The target is the mRNA interferase HigB from Escherichia coli O6:H1.

Target sequence: MHIISKAPFEECARKYPNDALALHSLYRVIKETDFSTPEEMRTAFPNLDNFKYRNKWYVLDVGGNNLRVIAYINFVNKRFFVKHITNHAEYDKLTRYYRENKE

Starting minibinder: MSLAERALEKLLREFKVLARRAGSSLADMEEAYERFYRAAGSFRAMRREYRELMRKFRGSSQMKQVITTFYTVGKQGLKREIARRQ

In silico complex, binder last:
């Protein structure tokens, strides 16, 4: 898929060096594969989940569940738009924000 | 050297840099690389290596991601090699 963009992955890998391998692995698999459906993508990423408060937003766990990637994914045009790469504490704050600010 | 073999070698170099930062063992990563490199001419052979490596390293979340990434990159490299030969 075409990833918009790589920069959040690189920034996050610098902030969390112990997760850099997992971030790079996730980036490369998404970069090299054109997933046609969420079901196909779950074959590679079994923990792919819907982000409840935004349509076509998804959540991916990174490595040992230390980080989460929130993305808008278009399976028709094969584009992966990075919205957030966060730890669990920041993820909980973002979930609350989006619940209170739907759309 | 095939496009698949080049892609796998490049990925190993990327992983080695990242593994040194995290203090991870390189030996298991190199084993996965070598198995995919030897299988790089066949989709069926790479799938067999993938299944065997995923079983061997089932207790390591990190190694499962490494194996999946080598497999994905290897398959894409072989697809490009076949297209290049035509």
């Amino acid at each position: 898929m075409h990833i918009i963009s790589k920069a959040p992955f690189e920034e996050c890998a610098r902030k969390y060096p112990n997760d850099a391998l997992a971030l790079h692995s996730l980036y490369r698999v998404i970069k090299e594969t054109d997933f046609s459906t969420p079901e196909e993508m779950r074959t590679a990423f079994p923990n792919l989940d819907n982000f409840k408060y935004r349509n076509k937003w998804y959540v991916l766990d990174v490595g040992g569940n230390n980080l989460r990637v929130i993305a808008y994914i278009n399976f028709v045009n094969k584009r992966f738009f990075v919205k957030h790469i966060t730890n669990h504490a920041e993820y909980d704050k973002l979930t609350r924000y989006y619940r209170e600010n739907k759309e | 050297m095939s496009l698949a073999e080049r892609a796998l070698e490049k990925l190993l170099r990327e992983f080695k840099v990242l593994a040194r930062r995290a203090g991870s063992s390189l030996a298991d990563m190199e084993e996965a690389y070598e198995r995919f490199y030897r299988a790089a001419g066949s989709f069926r052979a790479m799938r067999r290596e993938y299944r065997e490596l995923m079983r061997k390293f089932r207790g390591s979340s990190q190694m499962k991601q490494v194996i999946t990434t080598f497999y994905t990159v290897g398959k894409q490299g072989l697809k490009r090699e076949i297209a290049r030969r035509q």

All structures and binding outcomes here come from computation, not from experiments.

## Step 1: positions 15 and 65

Changing the binder's Phe15 to Leu and Gln65 to Met is predicted to improve binding, and this variant becomes the reference for the next comparison. On helix 4, Gln65 rests against target Ala22, whereas Met65 reaches target Ser25, Leu26 and Phe45, a largely nonpolar patch that plausibly suits it. On helix 1, Leu15 keeps the phenylalanine's contact with target Leu21 but loses His24. Since both change together, neither can take sole credit.

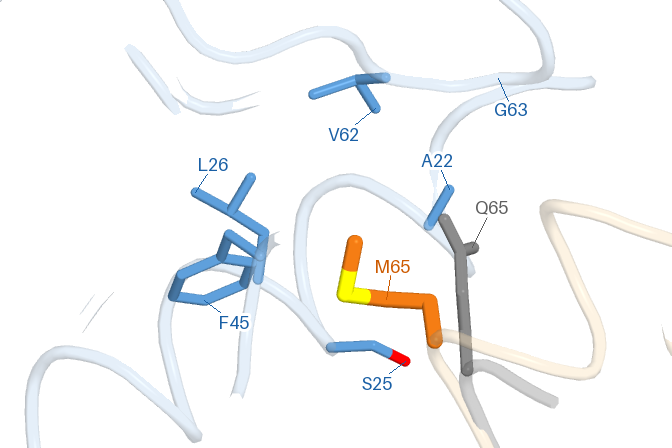
Gln65 to Met, with the old side chain gray, the new one orange, and target residues including Ala22, Ser25, Leu26 and Phe45 blue. In every panel, a dashed line is a polar contact in that particular model; some don't hold up in repeat predictions, and the text doesn't count them.

## Step 2: position 76

Gln76 to Lys is favored by the calculation and is carried forward. The glutamine, on helix 4, hydrogen-bonds to the backbone of target Glu32. Lysine lies against that residue and forms a salt bridge with its carboxylate, so charge pairing is the likely source of the gain.

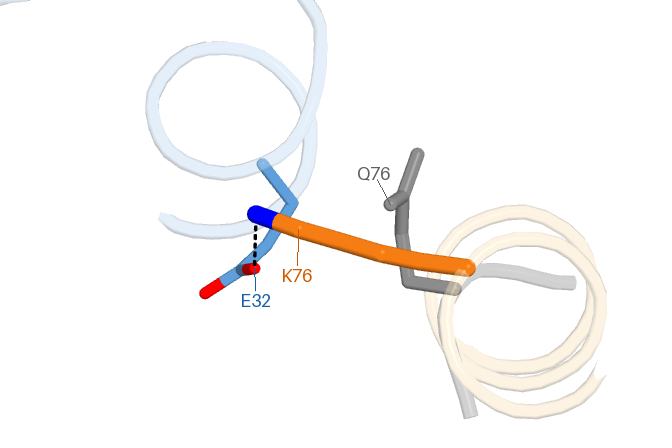
Gln76 to Lys beside target Glu32.

## Step 3: position 61

Ser61 to Pro leaves predicted binding about the same, and the reference stands. Serine, on helix 4, hydrogen-bonds to the backbone of target Gly64. Proline cannot donate that bond but sits against the target loop at Gly63 and Gly64, apparently an even trade.

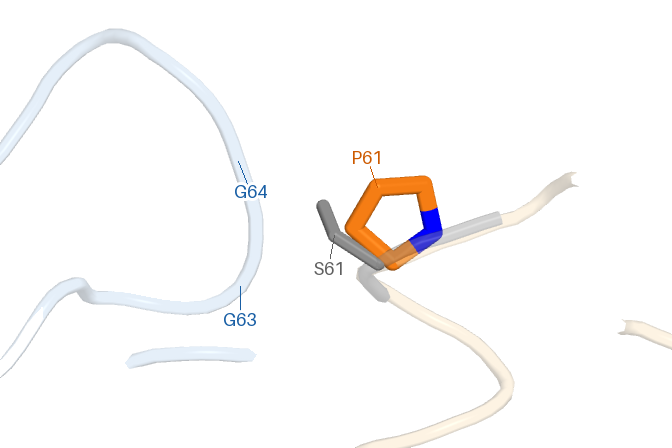
Ser61 to Pro with target Gly63 and Gly64.

## Step 4: positions 61 and 73

With Ser61 to Thr and Val73 to Asn, the design is predicted to bind far worse and is set aside. Thr61 touches target Val62 instead of bonding to Gly64, while binder position 73 only grazes the target in either form. Elsewhere, binder Lys76 loses its salt bridge to target Glu32, and binder Met65 leaves target Ser25. These indirect losses may explain the drop, though either substitution could cause them.

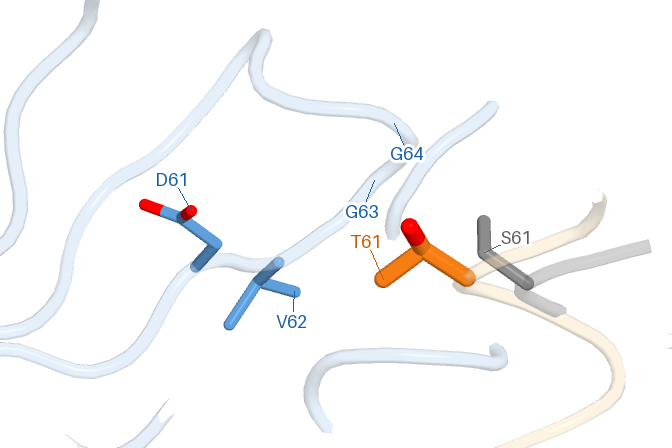
Ser61 to Thr with target Asp61, Val62, Gly63 and Gly64.

## Step 5: positions 72 and 76

Thr72 to Val together with Lys76 to Asn makes the modelled interaction weaker, so neither is kept. Val72 makes fuller contact with target Glu32 than threonine does, and Asn76 hydrogen-bonds to that glutamate's backbone and side chain. The salt bridge is gone, however. Read alongside step 2, this suggests that neutral hydrogen bonds do not replace a positive charge here.

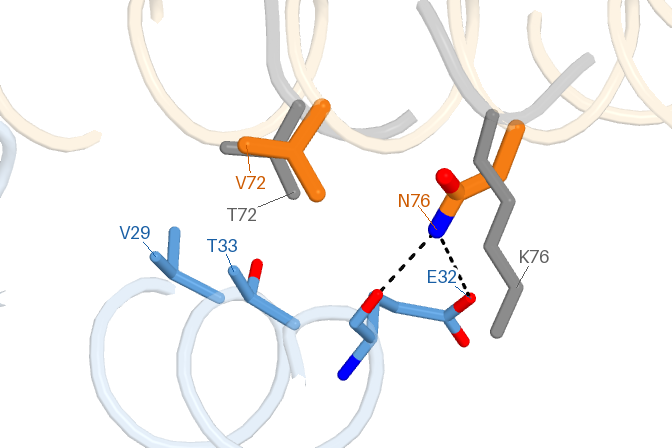
Thr72 to Val and Lys76 to Asn with target Val29, Glu32 and Thr33.

## Step 6: positions 18 and 62

Leu18 to Gln with Gln62 to Ser is predicted to be tolerated, without a gain that would change the reference. On helix 1, Gln18 covers target Leu21 and His24 as leucine does. On helix 4, Ser62 gives up the glutamine's contact with target Leu21. Binder Arg21 may compensate, gaining a salt bridge to target Glu10 and contacts with Ala13 and Ala20.

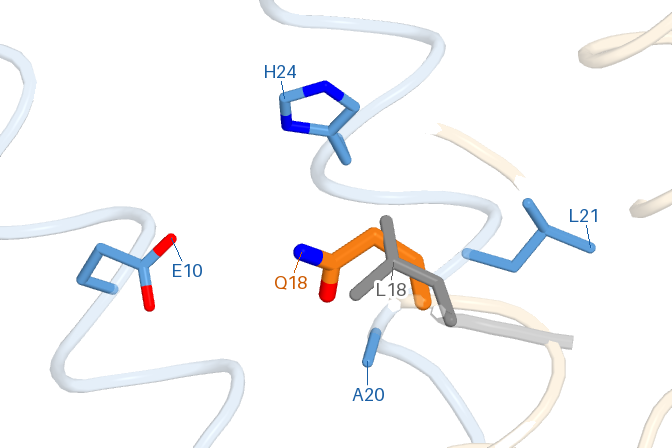
Leu18 to Gln with target Glu10, Ala20, Leu21 and His24.

## Step 7: positions 18 and 61

Pairing Leu18 to Gln with Ser61 to Pro is slightly favored by the calculation, and both enter the reference. Gln18 again lies against target Leu21 and His24, while Pro61 exchanges the bond to target Gly64 for contact with Gly63. Binder Arg21 also settles against target Ala13 and Ala20. Each substitution has already appeared in a neutral variant, and the contacts do not clearly explain this pair's small edge.

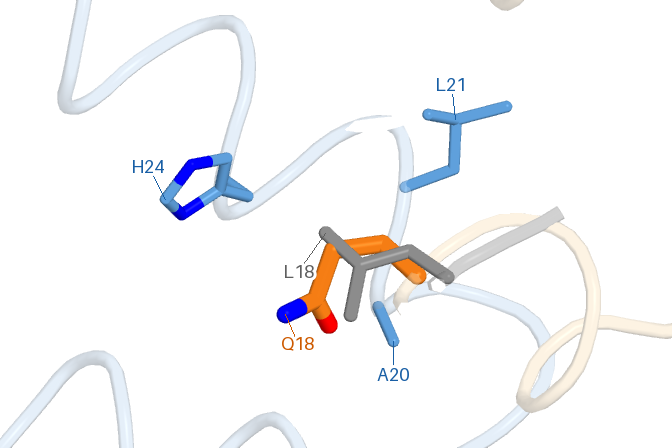
Leu18 to Gln with target Ala20, Leu21 and His24.

## Step 8: position 62

Gln62 to Ser alone makes little difference to predicted binding and is not retained. The shorter side chain loses target Leu21 and only brushes Ala22, while binder Glu14 gains packing against target His24 and Arg28. The glutamine's contact therefore seems dispensable.

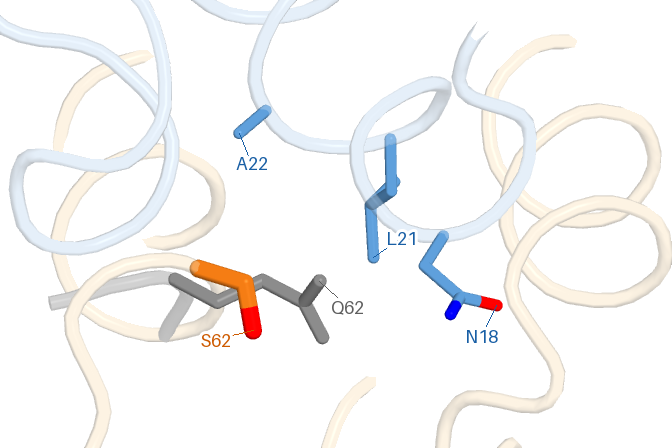
Gln62 to Ser with target Asn18, Leu21 and Ala22.

## Step 9: position 69

Thr69 to Lys is predicted to be very damaging, and threonine stays. From helix 4, Thr69 fits against target Ser25 and Val29 and hydrogen-bonds to the Ser25 backbone. The lysine variant cannot be placed reliably on the target, so its contacts are unknown. A long, charged side chain probably lacks room where the two helices meet.

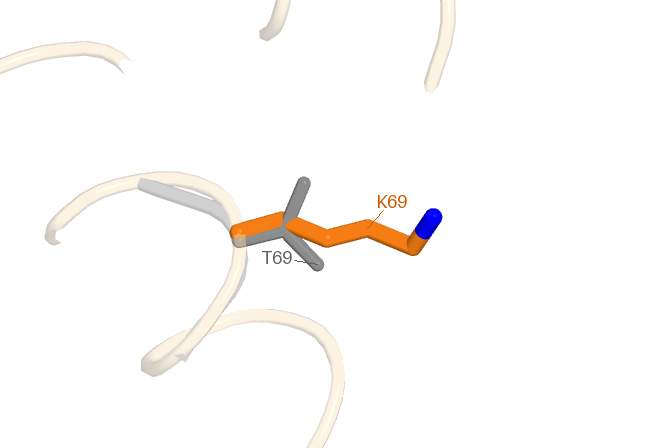
Thr69 to Lys, with the old binder laid onto the new pose and no target residue close enough to draw.

## Step 10: positions 11 and 69

The variant carrying Leu11 to Tyr and Thr69 to Val is predicted to bind much more weakly and is dropped. On helix 1, Leu11 hardly reaches target Arg28, whereas Tyr11 hydrogen-bonds to target Ser25. Val69 loses the threonine's backbone bond but touches target Ser25, Arg28 and Val29. Binder Glu14 also loses its hydrogen bond to target His24, and binder Leu15 leaves target Leu21. The bulky tyrosine may displace helix 1, but its effect cannot be separated from the valine's.

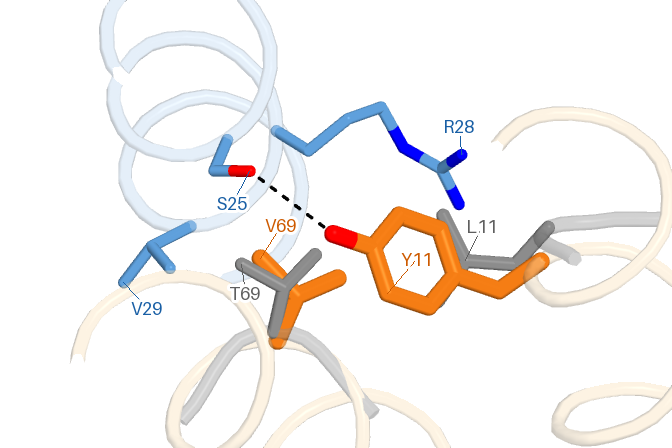
Thr69 to Val and Leu11 to Tyr with target Ser25, Arg28 and Val29.

## Step 11: position 21

After Arg21 to Val, the modelled interaction is about as strong as before, and the reference is unchanged. The arginine, on helix 1, touches target Ala13 and Ala20 and bonds to the Ala13 backbone. Valine rests on target Pro17 and Ala20, so a small nonpolar contact appears to serve equally well.

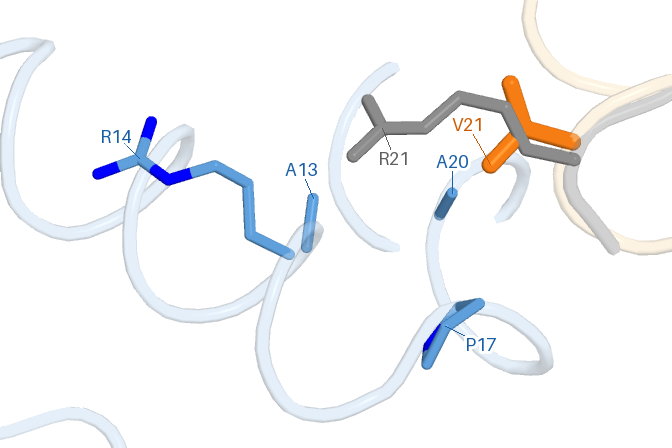
Arg21 to Val with target Ala13, Arg14, Pro17 and Ala20.

## Step 12: positions 65 and 76

Met65 to Gln plus Lys76 to Leu is strongly disfavored by the calculation, and both are discarded. Gln65 abandons target Ser25, Leu26 and Phe45 for hydrogen bonds to the backbone of Ala22 and Gly63. Leu76 scarcely meets target Glu32 and cannot pair with its charge. Losing the nonpolar packing and the salt bridge probably both matter, in unknown proportions.

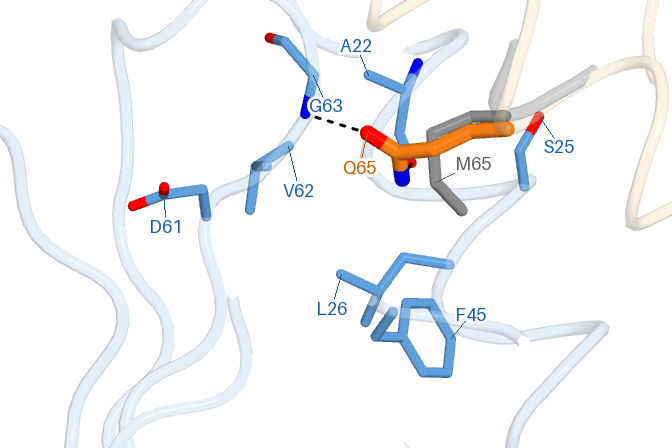
Met65 to Gln with target residues including Ala22, Leu26, Phe45 and Gly63.

## Step 13: positions 65 and 73

Met65 to Thr and Val73 to Arg give a design predicted to bind far worse, so the reference holds. No dependable bound arrangement emerges. Threonine is presumably too short to reach target Leu26 and Phe45 as methionine does. Arginine could also be at fault, since it replaces a valine lying near the positively charged target Arg28.

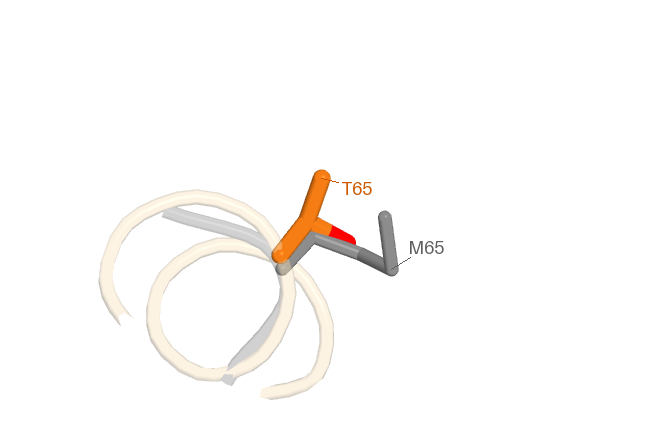
Met65 to Thr, with the old binder overlaid on the new pose and no target residue near enough to show.

## Step 14: positions 61 and 62

The calculation is indifferent to Pro61 to Ser combined with Gln62 to Ile, and neither is adopted. Ser61 swaps the proline's contact with target Gly63 for a backbone bond to Gly64. Ile62 keeps contact with target Leu21 and adds both glycines. This end of helix 4 seems to accept several ways of meeting the loop.

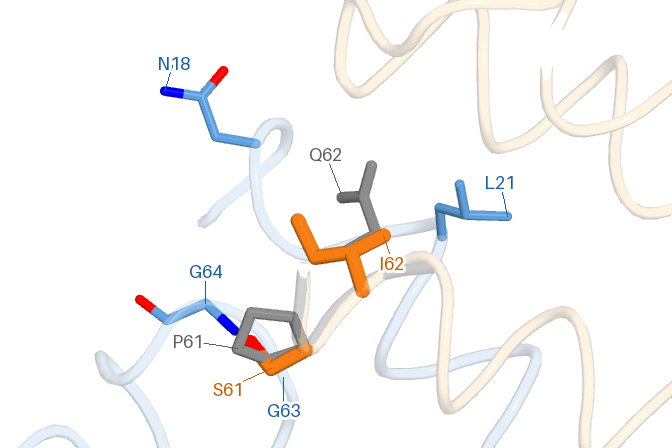
Gln62 to Ile and Pro61 to Ser with target Asn18, Leu21, Gly63 and Gly64.

## Step 15: positions 18 and 65

With Gln18 to Glu and Met65 to Glu, the modelled interaction gets much weaker, and the pair is rejected. Glu18 retains target Leu21 and His24 and adds Ala20. Glu65 leaves target Ser25, Leu26 and Phe45, instead touching Ala22 and bonding to the Gly63 backbone. Position 65 is the likelier cause, since burying a carboxylate against nonpolar residues is costly, although the charge at 18 may contribute.

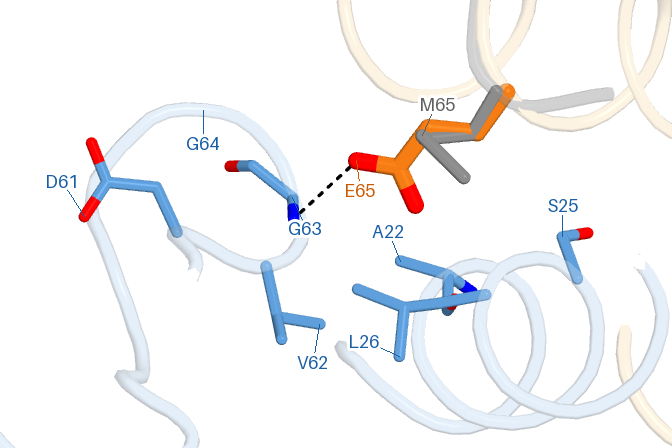
Met65 to Glu with target residues including Ala22, Ser25, Leu26 and Gly63.

## Step 16: position 68

Thr68 to Leu is predicted to be slightly advantageous and joins the reference. Threonine, on helix 4, touches only target Val29, while leucine extends to Ala44 and Phe45 as well. The larger nonpolar side chain likely widens the hydrophobic contact beside binder Met65.

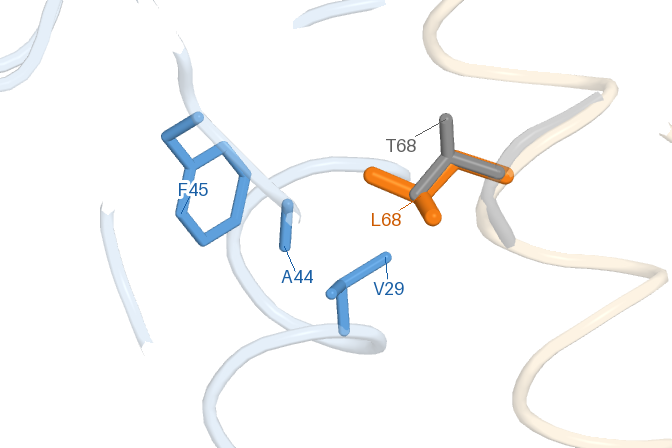
Thr68 to Leu with target Val29, Ala44 and Phe45.

## Step 17: positions 66 and 69

With Val66 to Ala and Thr69 to Ala, the binder is predicted to bind slightly more tightly, and both are kept. Ala66 preserves the valine's contact with target Leu21. Ala69 still touches target Ser25 but gives up Val29 and the backbone hydrogen bond, so that bond appears unnecessary. Smaller side chains may let the helices settle closer: binder Leu11 and Leu15 gain contacts with target Arg28 and His24, respectively.

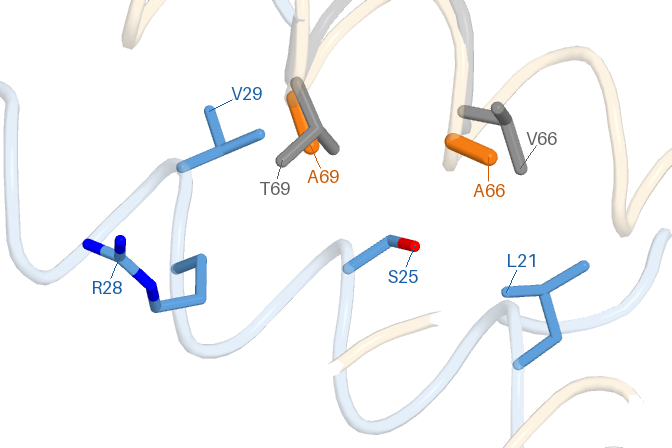
Thr69 to Ala and Val66 to Ala with target Leu21, Ser25, Arg28 and Val29.

## What the predictions favor

The step 17 design is the best overall, with a confidently modelled interface and far better predicted binding than the start.

Final sequence: MSLAERALEKLLRELKVQARRAGSSLADMEEAYERFYRAAGSFRAMRREYRELMRKFRGSPQMKMAILAFYTVGKKGLKREIARRQ

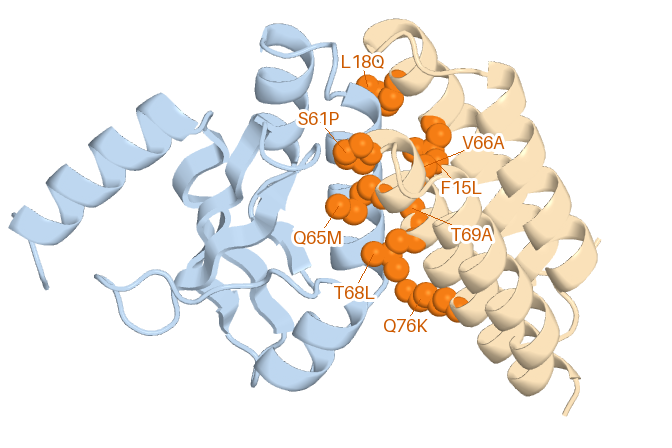
The final complex, with the target pale blue, the binder pale orange and side chains that differ from the start as orange spheres.

The predictions favor a binder whose helix 4 offers sizeable nonpolar side chains at 65 and 68, with Met65 against target Leu26 and Phe45, and Leu68 against target Val29, Ala44 and Phe45. They also favor a positive charge at 76 to pair with target Glu32, and small residues at 66 and 69. Helix 1 completes the interface, with Glu14 engaging target His24 and Arg28, and Leu15 and Gln18 covering target Leu21 and His24. Binder positions 18, 21 and 62 allow some variety, and 61 takes serine or proline.

The calculations argue against lysine at 69 and against giving up the charge at 76. Every variant replacing Met65 with a polar or charged residue is predicted to bind far worse, although each carries a second substitution. The combinations of Tyr11 with Val69 and Thr61 with Asn73 are also strongly disfavored, without either member of a pair being singled out.